# Side-chain replacements in a minibinder against a DUF86 domain-containing protein

The starting design is a helical, 92-residue minibinder with no reliably predicted position on its target, a DUF86 domain-containing protein from the DPANN group. All structures and outcomes described here are model predictions, not experimental findings.

Target sequence: MQRKSSLFLSDILSSIDKIKTYTKDLTFNDFISSELHIDAVTRNFEIIGEAVSYLPKELIKTYSHIPWRTIKDLRNTVIHQYWKVDYEIEWEIIQNKLDELEEQIKEIIELEKKK

Starting binder: MKSREERRKELEKAIEKAKKRVKEELGIELDEEKIEEVIEKILDAYEENDPDALKAAFVLLAVLFGWDEPPEGDPEEIEEEVDRNIEWRKQQ

Here is the predicted structure of the unmutated complex.
């Protein structure tokens, strides 16, 4: 694995961990009422998306089971929020999807070390 | 240019096919109420000619369906993404 790819994958993990830390003691109503938490989550989705954009196409192709474009575009869901359903789905991503993504990225890192 | 109701019929048709395929092939339970709300968001984005809102709406749809990637904003793309996701999961 290229050294730069490992750094971008680590950036994705770091941002996931930050989102989880920032939101772990919040209720849904706490989250949607806090511009501070919304902004912090948005920033970290942007960091994740940027990191994905720097991953080599070969790595993306090798691990094509991961929804890379969805991950890259998550920031759009946070930025264009006007309805309660946008917040509910964003909250579902935070509560239920980030753990899966984290495990997928960790697996890539381990598999790439064994090459 | 398609009317809102014309786009709704096309979108609902593709999404109903997708819901049946995902439930039958993968056993995934889908949140019908949230899907309906995202459909309205897609239709609003088309009507307002707001491509960023459309992209956001399709990302939300992809999350709800557990798709690999969001469709490109066309009902036909929804069906293609479902086919790719089902095929990918069967190979795991």
């Amino acid at each position: 694995m290229q050294r730069k790819s490992s750094l971008f994958l680590s950036d994705i993990l770091s941002s996931i961990d930050k989102i989880k830390t920032y939101t772990k003691d919040l209720t849904f109503n706490d989250f949607i009422s806090s511009e501070l938490h919304i902004d912090a989550v948005t920033r970290n989705f942007e960091i994740i998306g940027e990191a994905v954009s720097y991953l080599p196409k070969e790595l993306i192709k090798t691990y094509s089971h991961i929804p890379w474009r969805t991950i890259k575009d998550l920031r759009n869901t946070v930025i264009h929020q006007y309805w309660k359903v946008d917040y509910e789905i964003e909250w579902e991503i935070i509560q239920n999807k980030l753990d899966e993504l984290e495990e997928q990225i960790k697996e890539i890192i381990e598999l790439e070390k064994k090459k | 240019m398609k009317s809102r109701e014309e786009r709704r019929k096309e979108l609902e048709k593709a999404i109903e096919k997708a819901k049946k395929r995902v439930k039958e092939e993968l056993g995934i339970e889908l949140d019908e109420e949230k899907i309906e709300e995202v459909i309205e968001k897609i239709l609003d984005a088309y009507e307002e000619n707001d491509p960023d809102a459309l992209k956001a709406a399709f990302v939300l749809l992809a999350v709800l369906f557990g798709w690999d990637e969001p469709p490109e904003g066309d009902p036909e793309e929804i069906e293609e993404e479902v086919d790719r996701n089902i095929e990918w999961r069967k190979q795991q």

Every replacement is made in the binder, and each mutant is compared with the parent sequence, the best design up to that point.

## 1. E72G/W88R

Binder Glu72 lies in a loop and Trp88 in helix 4, neither with assignable contacts. The mutant comes out behind in the prediction. Its placement remains uncertain, leaving the result unexplained.

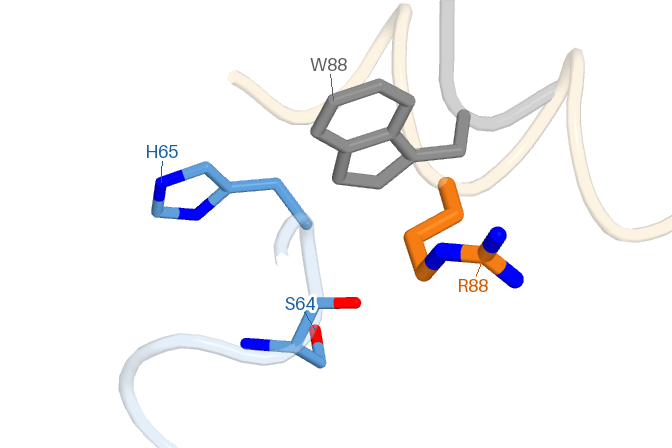
W88R near target Ser64 and His65, with the old side chain gray, the new one orange and target residues blue. Throughout, dashed lines are the polar contacts of just the one model drawn; only those that persist from model to model count as bonds in the text.

## 2. L60Y

Binder Leu60, in helix 3, has no defined partner on the target. Tyrosine is computed to be unfavorable. The larger aromatic side chain yields no dependable interface to interpret.

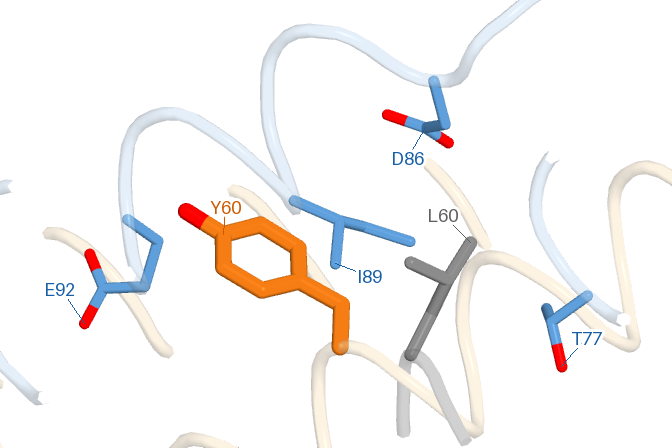
L60Y with target Thr77, Asp86, Ile89 and Glu92.

## 3. E69I

Isoleucine replaces binder Glu69, a loop residue with undetermined contacts. This mutant is a poorer predicted binder. Trading charge for a hydrophobic group leaves the docking unresolved.

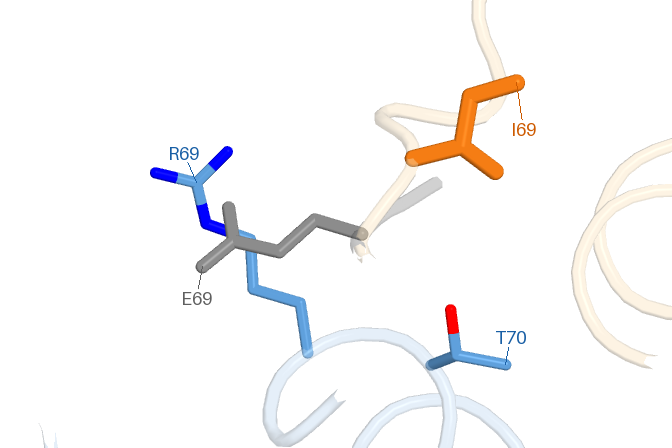
E69I beside target Arg69 and Thr70.

## 4. V38N

Binder Val38, in helix 2, has no established target contact. Asparagine comes out behind in the prediction. Placement is still unclear, though a polar side chain might disturb the binder's own packing.

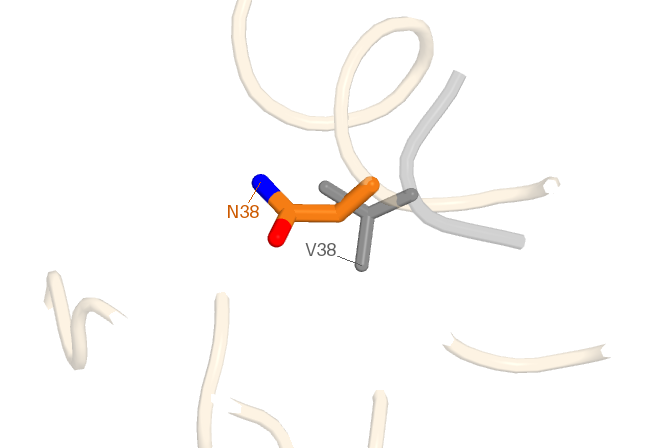
V38N in superposed binders, with no target residue near enough to draw.

## 5. K34I

Binder Lys34, also in helix 2 and without a known partner, becomes isoleucine. The replacement is computed to be unfavorable. No trustworthy arrangement emerges to suggest why.

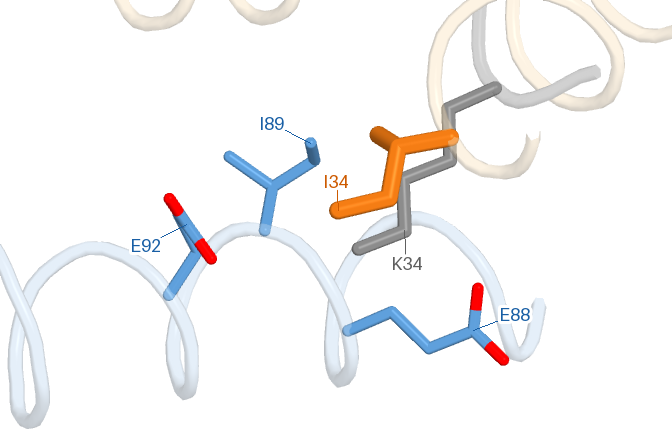
K34I with target Glu88, Ile89 and Glu92.

## 6. D68M

Methionine replaces binder Asp68, a loop residue with no assignable contacts. The mutant is a far better predicted binder and becomes the parent sequence. The complex is now well defined, with the Met68 backbone hydrogen-bonding to target Thr70. Because that bond does not use the side chain, the benefit may be indirect: removing a charge from an acidic loop could help it settle against the target.

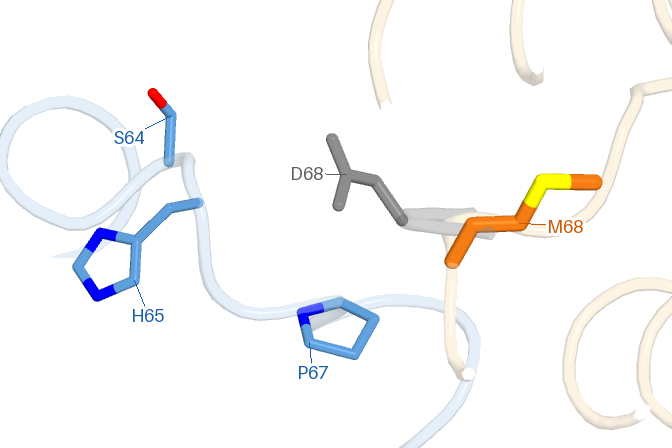
D68M near target Ser64, His65 and Pro67.

## 7. L60I

Binder Leu60 now rests against target Thr77 and Ile89. Its isomer isoleucine comes out far behind in the prediction. The binder loses its defined position, suggesting that this parent's interface is sensitive to branching close to the helix backbone.

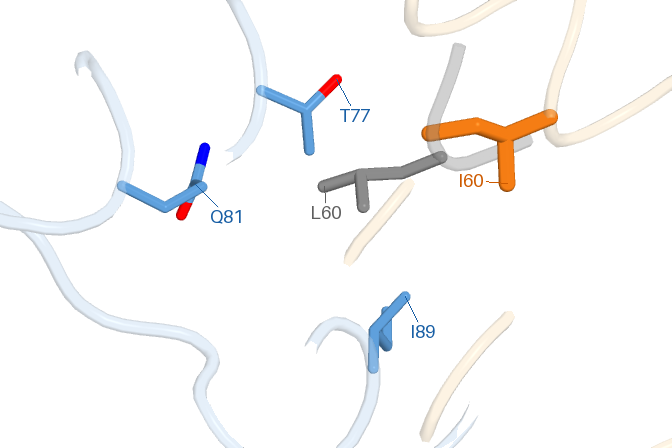
L60I overlaid on the parent complex, with target Thr77, Gln81 and Ile89.

## 8. L60Y

Tyrosine again replaces binder Leu60, this time where it contacts target Thr77 and Ile89. The change is computed to be strongly unfavorable. Docking becomes uncertain, perhaps because the bulky ring does not fit the space leucine fills.

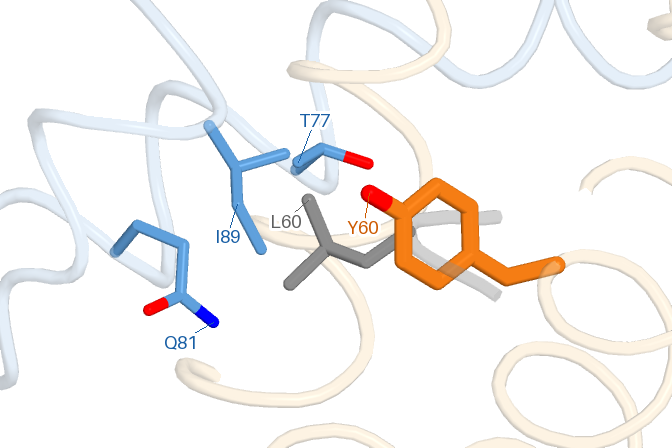
L60Y overlaid on the parent complex, with target Thr77, Gln81 and Ile89.

## 9. D52A/G66L

Neither binder Asp52, in helix 3, nor Gly66, in the following loop, touches the target consistently. The pair comes out ahead in the prediction and is carried forward. Ala52 grazes target His80, and Leu66 brushes target Lys97. Such marginal contacts explain little. Alanine may stabilize the helix and leucine may restrain the loop, but their effects cannot be separated.

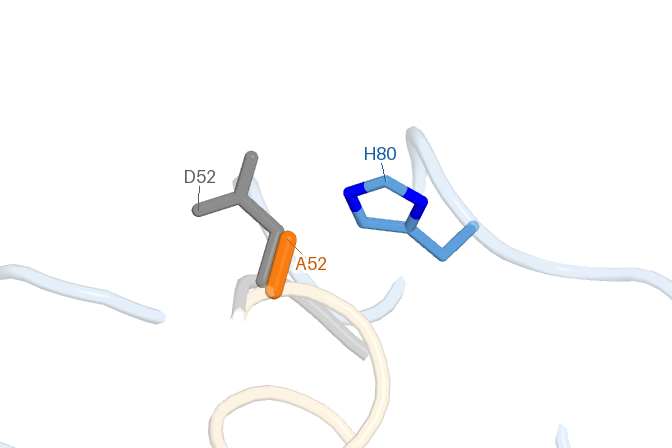
D52A beside target His80.

## 10. L60Y/M68P

Binder Leu60 contacts target Thr77 and Ile89, while the Met68 backbone bonds to target Thr70. The double mutant is a much poorer predicted binder. It can no longer be placed reliably. Proline could distort the loop, but L60Y alone had a similar effect earlier and may account for the loss.

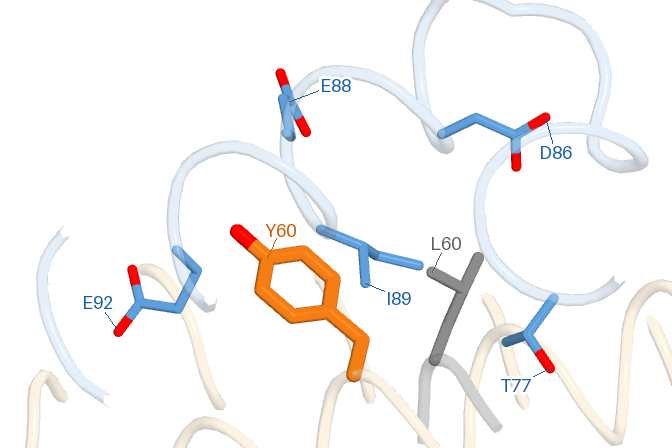
L60Y among target Thr77, Asp86, Glu88, Ile89 and Glu92.

## 11. E37D/L64Y

Binder Glu37, in helix 2, lies against target Val85 and near the like-charged Glu88; binder Leu64, in helix 3, touches target Ile89. The mutant comes out far behind in the prediction. Asp37 makes no persistent contact, and Tyr64 meets target Glu92 instead of Ile89. Binder Lys34 leaves target Val85 and Glu88 for a salt bridge with Glu92, and binder Lys41 loses target Trp83. The interface appears to shift at the expense of hydrophobic packing, and either replacement could be responsible.

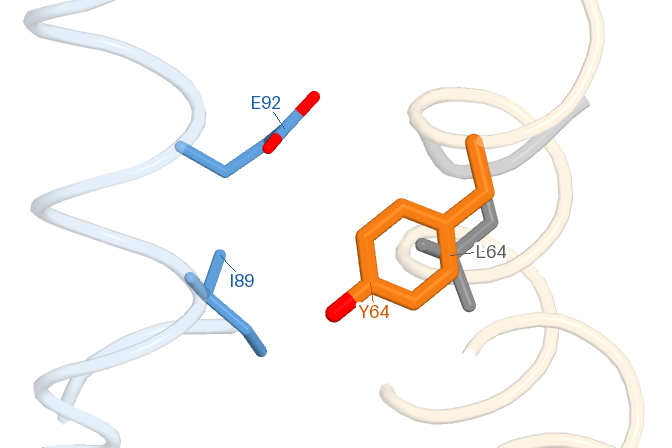
L64Y with target Ile89 and Glu92.

## 12. E37H

Binder Glu37, against target Val85 and close to Glu88, becomes histidine. The replacement is computed to be favorable and joins the parent sequence. His37 contacts target Trp83 and Val85 and hydrogen-bonds to Asp86. Nearby, binder Lys34 moves onto target Ile89, binder Lys41 trades target Trp83 for a bond to the His80 backbone, and binder Ala53 also meets His80. Histidine probably relieves charge repulsion while supplying a ring suited to this partly hydrophobic, partly acidic patch.

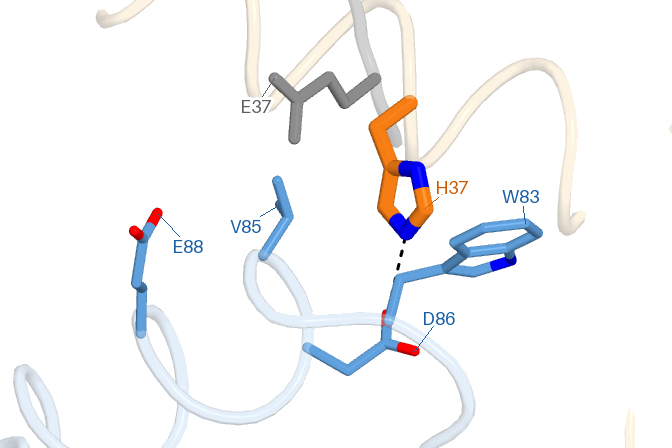
E37H with target Trp83, Val85, Asp86 and Glu88.

## 13. K41Y/A56Q

Binder Lys41, in helix 2, forms a salt bridge with target Asp86 and bonds to the His80 backbone; binder Ala56, in helix 3, sits against target Asn76 and His80. The mutant is a far poorer predicted binder. Tyr41 hydrogen-bonds to target Asp86 and Gln56 to the target Asn76 backbone, but binder His37 loses its Trp83 contact and Asp86 bond. The missing positive charge, crowding at position 56, or both may outweigh the new bonds.

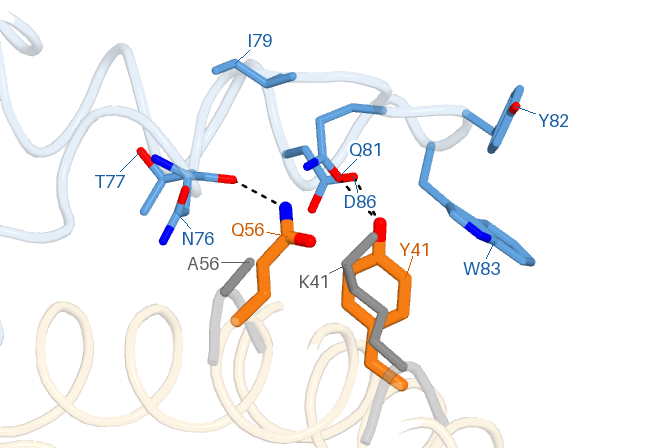
K41Y/A56Q near target Asn76, Thr77, Trp83 and Asp86.

## 14. W88H

Binder Trp88, in helix 4, leans on target His65. Histidine here is computed to be highly unfavorable. The complex loses its defined arrangement, so the large indole may secure this edge of the interface or support the binder's fold.

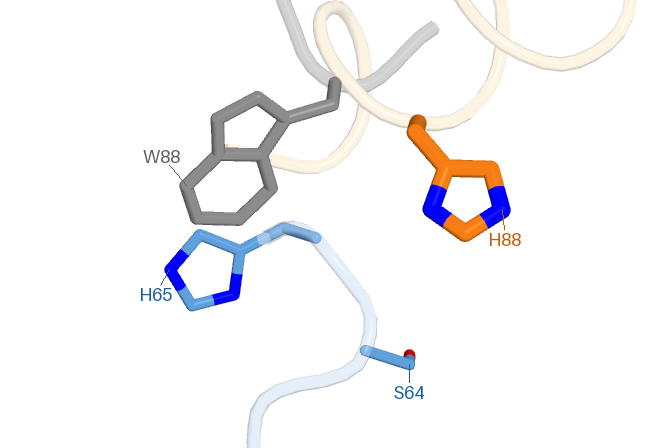
W88H beside target Ser64 and His65.

## 15. K41E/L66E

Binder Lys41 engages target His80 and Asp86, whereas binder Leu66 only skims target Lys97. The two glutamates come out well behind in the prediction. Glu66 gains a salt bridge with Lys97, but Glu41, now against target Trp83, puts negative charge beside Asp86, which also loses its bond to binder His37. Charge reversal is a plausible cause, although neither replacement is tested alone.

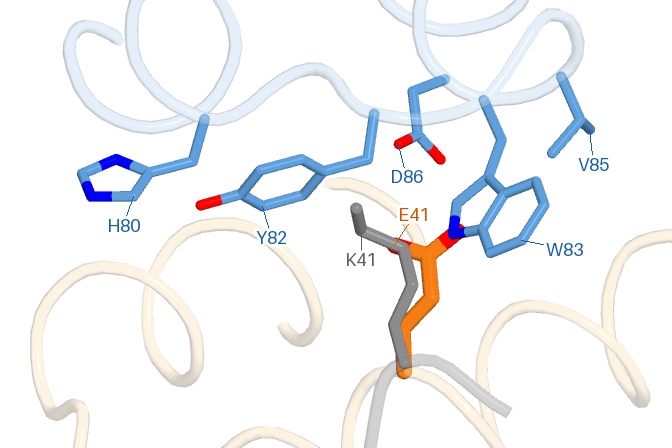
K41E with target His80, Tyr82, Trp83, Val85 and Asp86.

## 16. D50N/L60I

Binder Asp50, in a loop, lightly touches target His80, and binder Leu60 contacts target Thr77 and Ile89. The mutant comes out about level in the prediction and is not retained. Asn50 has no consistent partner, while Ile60 keeps both of leucine's, with contacts gained and lost elsewhere. Isoleucine is thus tolerated here, unlike in mutant 7, possibly because the intervening replacements or Asn50 compensate.

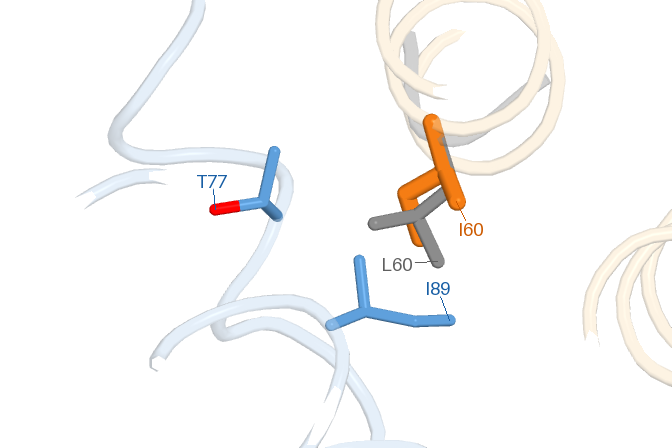
L60I with target Thr77 and Ile89.

## The resulting design

The best design overall is mutant 12, which carries E37H/D52A/G66L/D68M and is a far better predicted binder than the start, with a confidently modelled interface.

Final binder: MKSREERRKELEKAIEKAKKRVKEELGIELDEEKIEHVIEKILDAYEENDPAALKAAFVLLAVLFLWMEPPEGDPEEIEEEVDRNIEWRKQQ

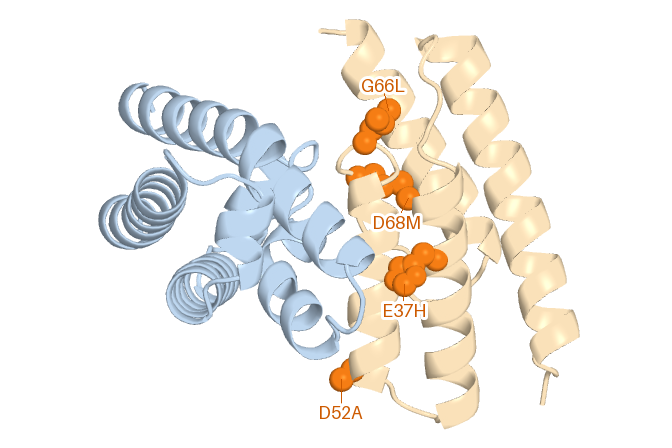
The final complex, with the target pale blue, the binder pale orange and the E37H/D52A/G66L/D68M side chains as orange spheres.

## What the target wants from a binder

On binder helix 2, the predictions favor histidine at 37 and lysine at 41, both engaging target Asp86. On helix 3, they favor compact hydrophobic side chains: Ala53 and Ala56 against target His80, and Val59, Leu60, Val63 and Leu64 across target Thr77, Ile89 and Ile93.

In the following binder loop, methionine is preferred to aspartate at 68, and Trp67 lies in a largely hydrophobic site including target Pro67, Ile71, Leu74 and Ile93. Binder Glu69 and Glu72, with Glu81 of helix 4, form salt bridges to target Arg69, while binder Trp88 covers target His65. Several of these roles, including that of Trp67, rest on modelled contacts alone.

The predictions argue against tyrosine at binder position 60 and a smaller ring at 88, and isoleucine at 60 depends on context. Less certainly, because the evidence comes from paired replacements, they disfavor removing Lys41 or enlarging positions 56 and 64, even when the mutant gains a hydrogen bond or salt bridge.